User: The target is 2-amino-4-hydroxy-6-hydroxymethyldihydropteridine pyrophosphokinase from Bacteroidales: MHTQDISVVLSLGSNCGDRERSVGEAMTWLSGILGDYMESEIYETLPVGHSGANYMNAVVSGSYPGSLSDLEMACKEYERSCGRDEESRREKRVPVDVDIVMADGEILRSRDYACSFFQQGYRQLTDNEKAGR

The starting design is an antibody Fv: VH: EVQLQESGPSLVKPSQTLSLTCSVTGDSITNGLWSWIRKFPGNKLEYMGYIKNNGVTGYHPSLKSRISITRDTSKNQYYLQLNSVTTEDTATYYCASSYNFVWGAGTTVTVSS VL: DIVLTQSPATLSVTPGDSVSLSCRASQSVVRLLHWYQQKSHESPRLLIKYADKLESGIPSRFSGSGSGTDFTLSINSVETEDFGMYFCQQNFLPLATFGGGTKLEIK

The two are predicted to dock like this:
């Protein structure tokens, strides 16, 4: 039912530890809970403002049969389970971020949406949709 | 509609390799996450592992030394291999799609000499 | 790994009774908790997904509730076809886990 499922686009990033593995594991998590799942490759970016370590990033999309607030809570809990806490925030370490950038075609995080770390992956998803995937 | 069907032997001897095939129709196995699950006598379910849209696998830690999940995207099939089986591997084996919550009919495998 | 503990192990009831089955997770799974029914010699049948979403084709006497670590499957006015095994499952982590099950049987 379309009225019960929300279409989402999420941004993933990690700047510490085994960054690629962390992003890949988060993508695997999302691939098991989102319908019509699509993903970008994992790619490296400079941090915004060029301070701190480089990120590994990816963008994924799909449908979620719960509410947006439920998915936001799940993403926050996933981040916490991967080591995101007050100490990591203070030290500007991002074990993994999982952020909902778009929902049902609307941009929820306009600053993130505009950034190259999101657009690089998002472009891969929109190119795949045009190719009929 | 997505449909899954397991196939393979119903009887395997101890120490041999159990090999099963899951044939999928109605969706591509390159979409989402595809699983193997088994039910033991006594009604205990064990999630064995998965193969992801891009071919990456994950396995239950207790099985990691003996399990392999592979696929053939041109046939839209994915496979279970479980090496060095014992009678404790006697179970009904299911393939399943995680995001569609669809299970195959199951195939019962007995490990006996 | 996330351990799911179901209780009671067995629940004996008369048709027409209303019942609740419990599933507790060893850590938060938010709402990524699903309920299945399984009868002898059949595949598991999805009843409830994402804690409280009734699957299409499942009778409205089934409902789910809960969030975090504590979840409940409720059956309002049990019917004779409802007897069998009930399992909860989480997929908050990529390697899913199942509860040990609750057997619903006729008294």
């Amino acid at each position: 039912m379309h009225t019960q499922d929300i279409s989402v686009v999420l941004s993933l990033g990690s700047n510490c530890g085994d960054r690629e593995r962390s992003v890949g594991e988060a993508m695997t998590w999302l691939s098991g809970i989102l319908g019509d799942y699509m993903e970008s490759e994992i790619y490296e970016t400079l941090p915004v403002g060029h301070s701190g370590a480089n990120y590994m990033n990816a963008v994924v999309s799909g449908s979620y049969p719960g509410s947006l607030s439920d998915l936001e809570m799940a993403c926050k809990e996933y981040e916490r389970s991967c080591g995101r806490d007050e100490e990591s925030r203070r030290e500007k370490r991002v074990p993994v971020d999982v952020d909902i950038v778009m929902a049902d075609g609307e941009i929820l995080r306009s600053r993130d949406y505009a950034c190259s770390f999101f657009q690089q992956g998002y472009r891969q998803l929109t190119d795949n949709e045009k190719a009929g995937r | 509609e997505v449909q899954l069907q397991e196939s393979g032997p119903s009887l395997v001897k101890p120490s041999q390799t159990l090999s099963l095939t899951c044939s999928v129709t109605g969706d591509s196995i390159t979409n989402g996450l595809w699983s193997w699950i088994r039910k033991f006598p006594g009604n205990k379910l064990e999630y064995m592992g998965y193969i992801k849209n891009n071919g990456v696998t994950g396995y239950h830690p207790s099985l990691k030394s003996r399990i392999s999940i592979t696929r053939d995207t041109s046939k839209n099939q994915y496979y279970l291999q479980l090496n060095s089986v014992t009678t404790e591997d006697t179970a009904t084996y299911y393939c399943a799609s995680s995001y569609n919550f669809v299970w195959g009919a199951g195939t019962t495998v007995t490990v006996s000499s | 790994d996330i351990v799911l503990t179901q209780s009671p192990a067995t629940l004996s009831v008369t048709p027409g009774d209303s019942v609740s089955l419990s599933c507790r997770a060893s850590q938060s799974v938010v709402r990524l908790l699903h309920w299945y029914q399984q009868k002898s010699h059949e595949s598991p049948r999805l009843l409830i997904k994402y804690a409280d979403k009734l699957e299409s084709g499942i009778p409205s006497r089934f409902s789910g509730s809960g969030s975090g670590t504590d979840f409940t499957l409720s059956i309002n006015s049990v019917e004779t076809e409802d007897f069998g095994m009930y399992f909860c499952q989480q997929n908050f982590l990529p390697l899913a886990t199942f509860g040990g099950g609750t057997k619903l049987e006729i008294k």

How does it sit on the target?

Reply: The structures and outcomes here are all computed predictions, not measurements. HC and LC mark the antibody's heavy and light chains, unmarked residues are the target's, and numbering is sequential along each chain.

HC Leu33 and HC Tyr50 rest on a target helix at Gly32 and Thr28. In the loop beyond it, HC Tyr99 lies against Leu34 and Gly35, while Glu39 takes a salt bridge from HC Lys52 and a hydrogen bond from HC Asn53. LC Leu32 and LC Phe92 meet Trp29, and LC Tyr50 covers Tyr64 and Pro65. On another helix, LC Val30 touches Met73, Ala74 and Glu77, and LC Arg31 pairs with Asp70.

User: What happens in the first trial, HC Tyr99→Ala with LC Asn91→Asp?

Reply: The pair is expected to reduce affinity, so the starting design stays. In CDR-H3, alanine only grazes the target where the tyrosine ring covers Leu34 and Gly35. In CDR-L3, LC Asp91 gains a backbone hydrogen bond to Trp29, but brings a charge near largely nonpolar residues. Either swap could be responsible.

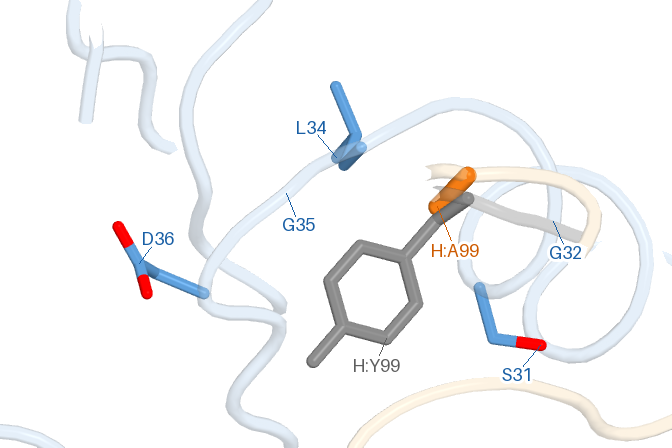
HC Tyr99→Ala near Leu34 and Gly35, with the old side chain gray, the new one orange and target residues blue. Here and below, any dashes link polar atoms that lie close in one sampled model; the text counts only contacts that most of the models share.

User: What about HC Leu33→Val with HC Tyr50→His?

Reply: This is predicted to be severely damaging. The variant cannot be placed reliably on the target, so its contacts are unknown. Both swaps shrink side chains that rest on the helix at Gly32 and Thr28, which may remove support from CDR-H1 and CDR-H2 at once.

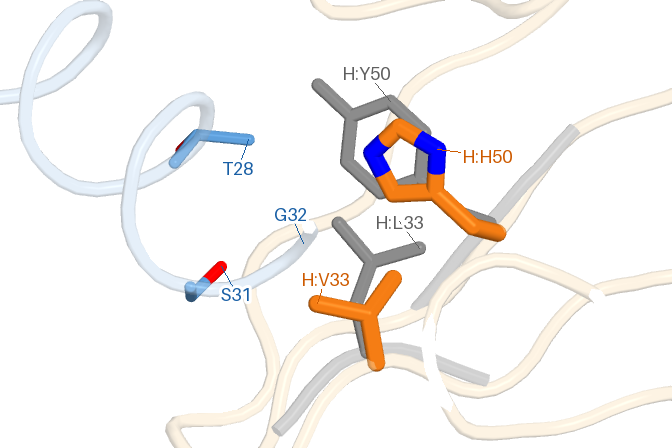
HC Leu33→Val and HC Tyr50→His laid onto the earlier design's pose, near Thr28, Ser31 and Gly32.

User: How do LC Arg31→Lys and LC Leu93→Phe fare?

Reply: They are expected to enhance affinity, and both enter the best design so far. In CDR-L1, lysine preserves the salt bridge to Asp70. In CDR-L3, leucine merely brushes Trp29, whereas phenylalanine lies against Tyr78 and Ser81. The added aromatic packing is a plausible reason, though neither swap is tested alone.

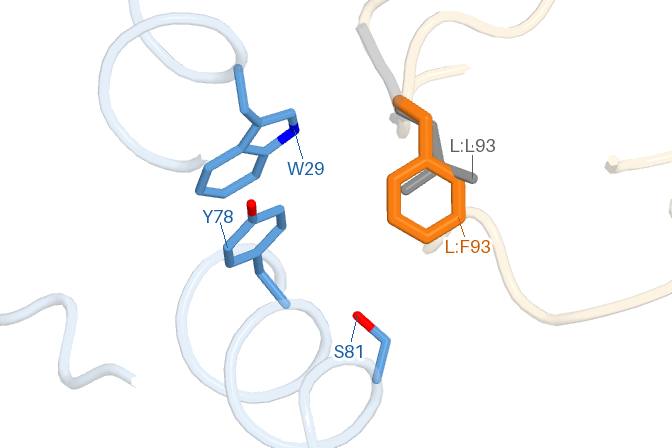
LC Leu93→Phe with target Trp29, Tyr78 and Ser81.

User: And HC Ser98→Thr with LC Leu32→Arg?

Reply: These are expected to reduce affinity sharply and are dropped. No dependable binding arrangement emerges. HC Ser98 only skims Gly32, but LC Leu32 nestles against Trp29 and Ile33, so a long, charged arginine in that hydrophobic spot is the likelier cause.

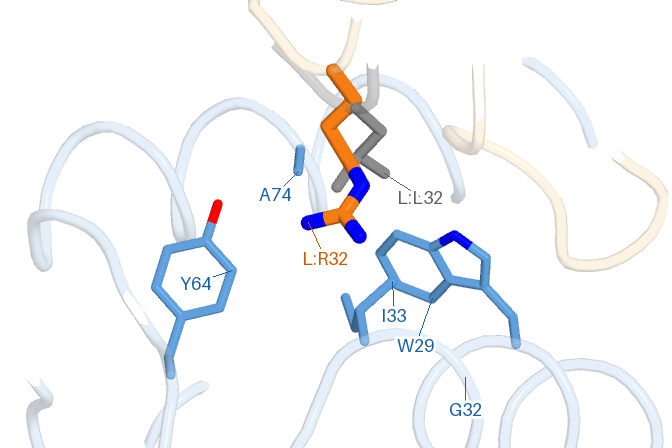
LC Leu32→Arg with target Trp29, Ile33, Tyr64 and Ala74.

User: What comes of HC Leu33→Asp with LC Tyr50→His?

Reply: The combination is predicted to be damaging. Aspartate trades packing at Gly32 for a hydrogen bond to Ser31. In CDR-L2, histidine still covers Tyr64 and Pro65 but loses tyrosine's hydrogen bond to the Ile33 backbone, perhaps because it is shorter. HC Lys52 gains a hydrogen bond to Thr28 while leaving Met27 and Ser31. The new polar contacts apparently do not repay the losses.

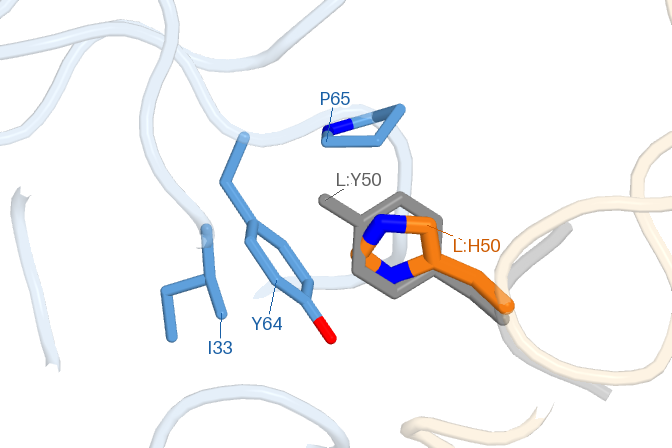
LC Tyr50→His with target Ile33, Tyr64 and Pro65.

User: What do HC Lys52→Arg and HC Tyr99→Gln do?

Reply: Together they are predicted to be advantageous, and both are carried forward. Arginine keeps the Glu39 salt bridge and the packing against Met27 and Thr28, gives up Ser31, and adds a hydrogen bond to Thr28. Its broad guanidinium group may suit serving two partners. Glutamine loses the ring's contact with Leu34 and Gly35, so that contact seems dispensable here, although the credit cannot be divided.

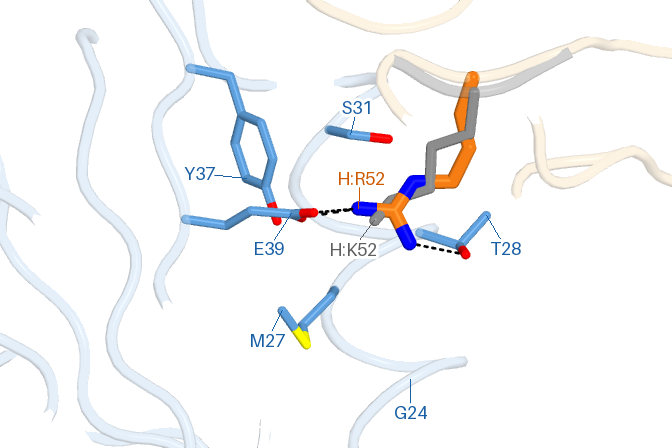
HC Lys52→Arg with target Met27, Thr28 and Glu39.

User: How about HC Ser98→Thr with LC Leu32→Ile?

Reply: The pair is predicted to be tolerated, without a gain, so it is not kept. Threonine sits more closely against Gly32, and isoleucine touches Ile33 instead of Trp29. Since the same threonine accompanies arginine in the earlier trial, the contrast suggests that LC position 32 favors a nonpolar side chain.

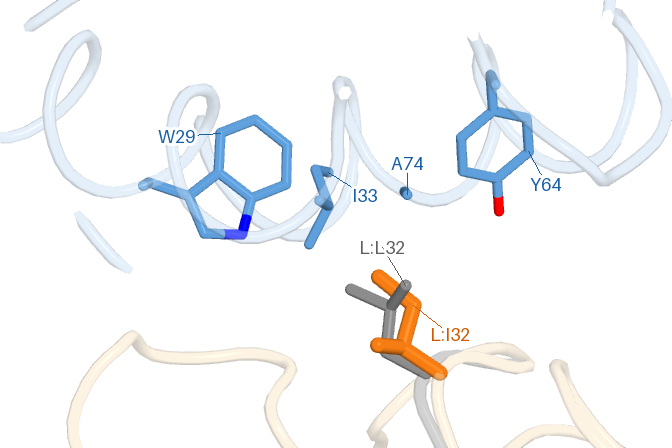
LC Leu32→Ile with target Trp29 and Ile33.

User: What does HC Gly32→Trp do alone?

Reply: It is expected to reduce affinity. This CDR-H1 glycine lies just within reach of Ser31, and tryptophan only grazes Asp36. Some contacts appear elsewhere, but HC Leu33 leaves Gly32, HC Arg52 leaves Met27 and HC Asn53 leaves Tyr37. The bulky ring probably displaces its neighbors while contributing little itself.

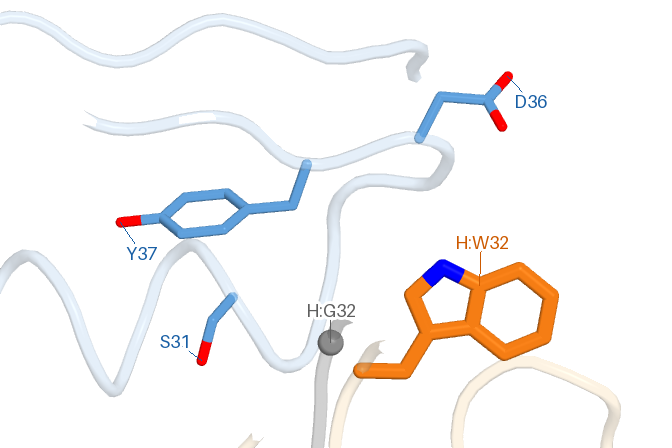
HC Gly32→Trp with target Ser31, Asp36 and Tyr37.

User: And HC Leu33→Phe with HC Arg52→Leu?

Reply: That trial is predicted to be highly damaging. Phenylalanine still rests on Gly32. HC Leu52 touches Thr28, but its side chain can form neither arginine's hydrogen bond there nor the Glu39 salt bridge. HC Asn53 also lets go of Glu39, and LC Lys31 loses its bridge to Asp70. These polar losses seem to outweigh new hydrogen bonds from HC Gln99 to the target backbone.

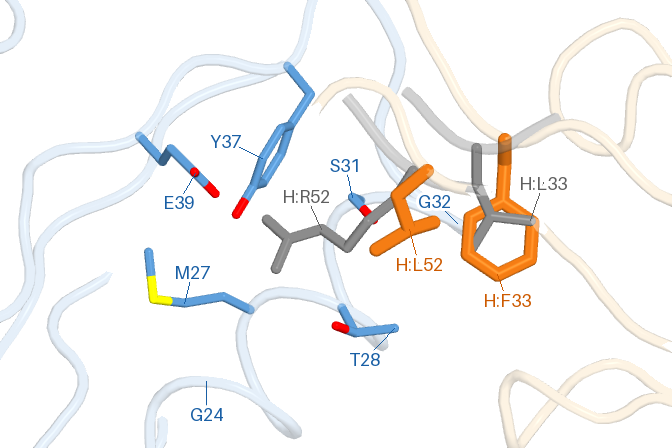
HC Arg52→Leu and HC Leu33→Phe with target Thr28, Gly32 and Glu39.

User: What does LC Lys53→Ile do alone?

Reply: It is expected to enhance affinity and joins the best design so far. The CDR-L2 lysine hovers at the edge of Pro65, Gly66 and Ser67, whereas isoleucine settles against Pro65. The gain belongs to this swap, probably because a compact hydrophobic side chain suits the nonpolar proline ring better than a flexible, charged one.

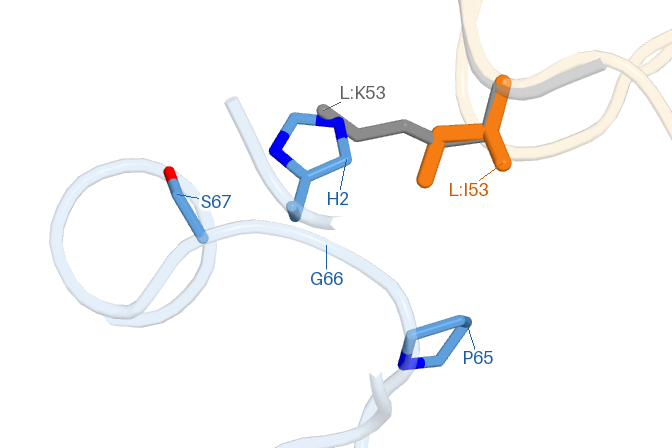
LC Lys53→Ile with target Pro65, Gly66 and Ser67.

User: How do HC Arg52→Phe and LC Tyr50→Gln compare?

Reply: They are expected to reduce affinity. Phenylalanine spreads over Met27, Thr28, Ser31 and Tyr37, but forfeits the salt bridge and hydrogen bond. Glutamine stays against Tyr64 and Pro65 yet, like histidine, misses the Ile33 backbone, and LC Ile53 slips off Pro65. Packing alone seems a poor substitute for these polar links.

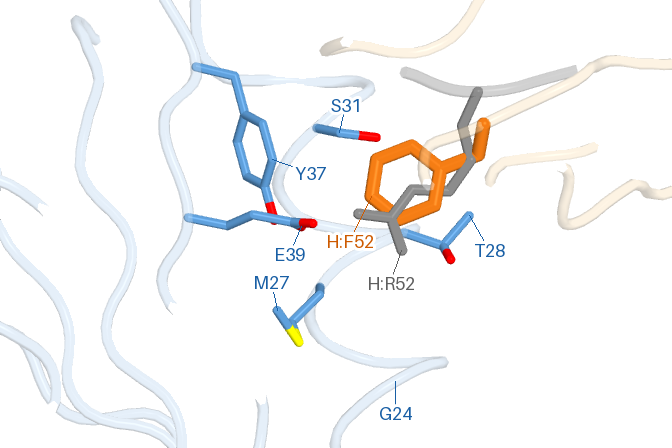
HC Arg52→Phe with target Met27, Thr28, Tyr37 and Glu39.

User: What about HC Tyr50→Lys with HC Ser98→Asn?

Reply: These swaps are predicted to be tolerated, leaving the best design so far unchanged. Lysine lies against Thr28 as tyrosine does, presumably through its hydrocarbon stem, and asparagine, like serine, hardly reaches Gly32. HC position 50 does not appear to need a ring.

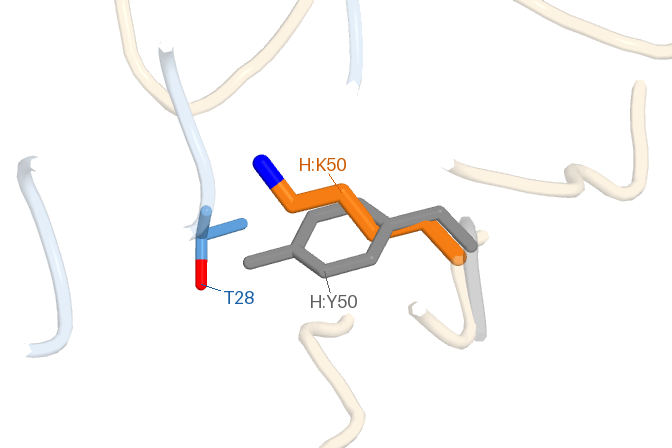
HC Tyr50→Lys with target Thr28.

User: And HC Ser98→Thr by itself?

Reply: Affinity is expected to stay about the same, so serine remains. Threonine, with its extra methyl group, makes closer contact with Gly32 to no evident benefit. This further implicates LC Arg32 in the earlier large setback, though the surrounding design has since changed.

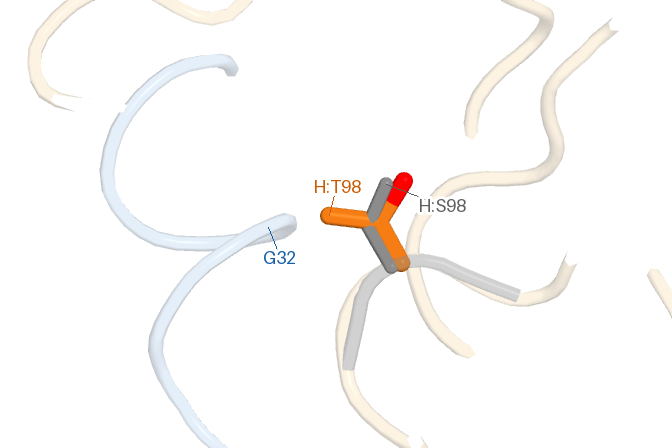
HC Ser98→Thr with target Gly32.

User: What follows from HC Asn54→Tyr with LC Val30→Arg?

Reply: The pair is predicted to be damaging. Tyrosine presses against Glu39, which the asparagine only brushes, and neighboring HC Asn53 loses its hydrogen bond there. Arginine covers the same Met73, Ala74 and Glu77 as valine, without forming a salt bridge. The cost may come from disturbing Glu39, placing a charge on a partly nonpolar patch, or both.

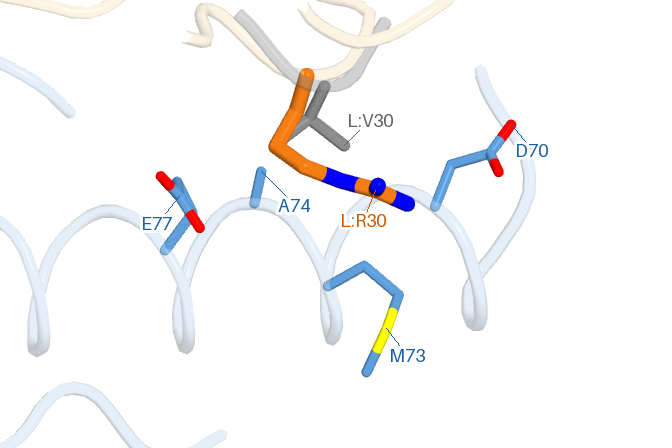
LC Val30→Arg with target Met73, Ala74 and Glu77.

User: How do HC Arg52→Tyr and LC Leu32→Trp fare?

Reply: They are expected to reduce affinity greatly. Tyrosine hydrogen-bonds to Tyr37, Glu39 and the Met27 backbone, while tryptophan exchanges Trp29 for Ile33, Tyr64, Leu71 and Ala74. Such plentiful contacts do not explain the result. The missing salt bridge and crowding by tryptophan are possible causes.

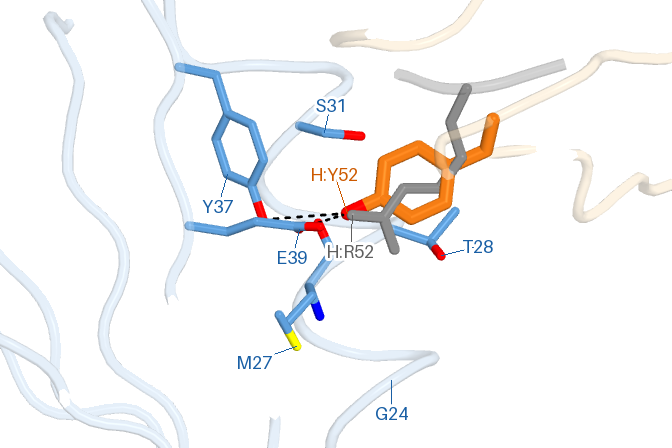
HC Arg52→Tyr with target Met27, Tyr37 and Glu39.

User: What happens with LC Lys49→Leu and LC Ile53→Thr?

Reply: The two are expected to reduce affinity, so neither is kept. LC position 49 lies in the framework, where leucine keeps lysine's contact with Pro65 and also reaches His2. Threonine, smaller and more polar than isoleucine, leaves Pro65 and finds no lasting partner on the target. Given the earlier gain from LC Ile53 alone, losing its packing is the likelier cause.

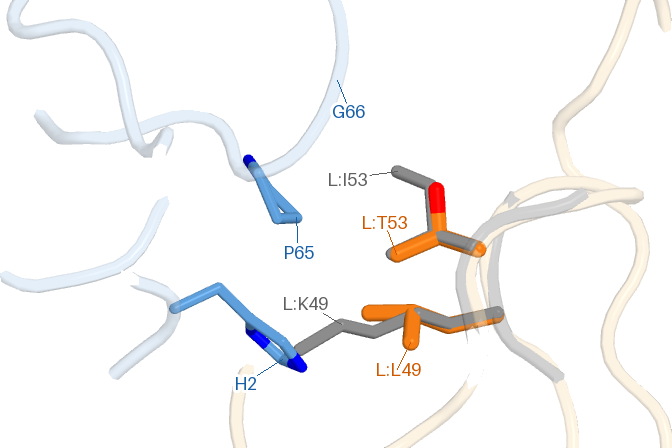
LC Lys49→Leu and LC Ile53→Thr with target His2, Pro65 and Gly66.

User: And HC Arg52→Tyr with LC Ser28→Gly?

Reply: This pairing is predicted to be damaging and is not kept. Tyrosine again offers Glu39 a hydrogen bond in place of a salt bridge, and glycine gives up serine's faint touch on Glu77. The loss is milder than with LC Trp32, which suggests that the tryptophan carries its own cost.

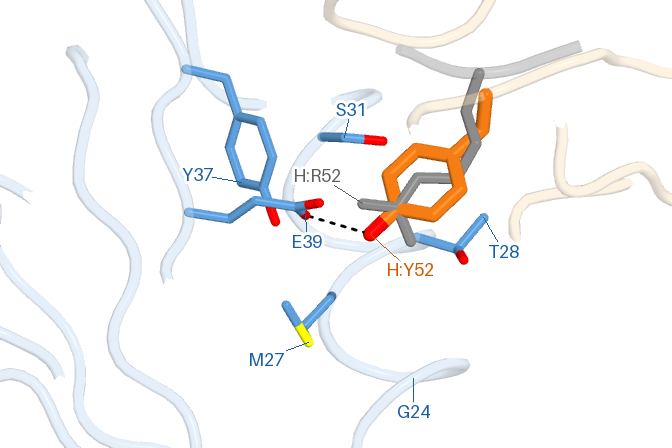
HC Arg52→Tyr with target Met27, Thr28, Ser31 and Glu39.

User: Which design comes out best overall?

Reply: The one carrying HC Lys52→Arg, HC Tyr99→Gln, LC Arg31→Lys, LC Lys53→Ile and LC Leu93→Phe. Together these are expected to enhance affinity greatly over the start, and the interface is predicted with confidence.

Its sequences are: VH: EVQLQESGPSLVKPSQTLSLTCSVTGDSITNGLWSWIRKFPGNKLEYMGYIRNNGVTGYHPSLKSRISITRDTSKNQYYLQLNSVTTEDTATYYCASSQNFVWGAGTTVTVSS VL: DIVLTQSPATLSVTPGDSVSLSCRASQSVVKLLHWYQQKSHESPRLLIKYADILESGIPSRFSGSGSGTDFTLSINSVETEDFGMYFCQQNFFPLATFGGGTKLEIK

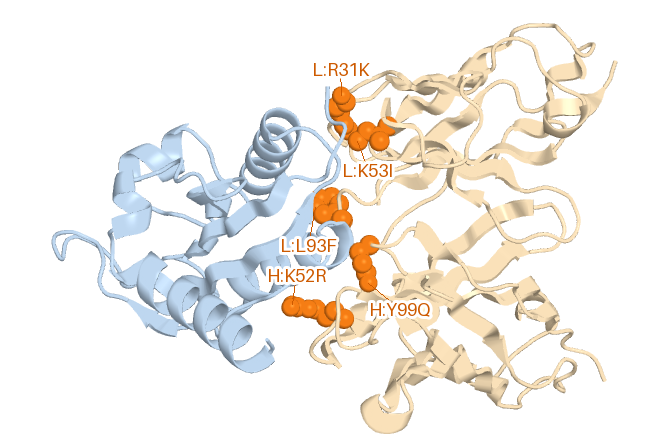
The whole final complex, with the target pale blue, the binder pale orange and side chains that differ from the start as orange spheres.

User: What does this target want from a binder?

Reply: The predictions favor positive charges facing Glu39 and Asp70, with snug nonpolar packing between them. For Glu39, that means arginine at HC position 52, supported by HC Asn53. Every uncharged replacement for the arginine fares worse, though always alongside another swap. For Asp70, either lysine or arginine at LC position 31 makes the bridge.

They also favor modest hydrophobic side chains: HC Leu33 over Gly32, LC Val30 by Met73 and Ala74, leucine or isoleucine at LC position 32 near Trp29 and Ile33, and LC Ile53 on Pro65, the only gain traced to a single swap. LC Tyr50 supplies both packing and a hydrogen bond to the Ile33 backbone. In the final model LC Phe92 covers Glu77, Tyr78 and Ser81, leaving the role of LC Phe93 less certain.

HC positions 50 and 98 allow some variation. The predictions argue against bulk at HC position 32, charge or a large ring at LC position 32, and trading a salt bridge or backbone hydrogen bond merely for more contact.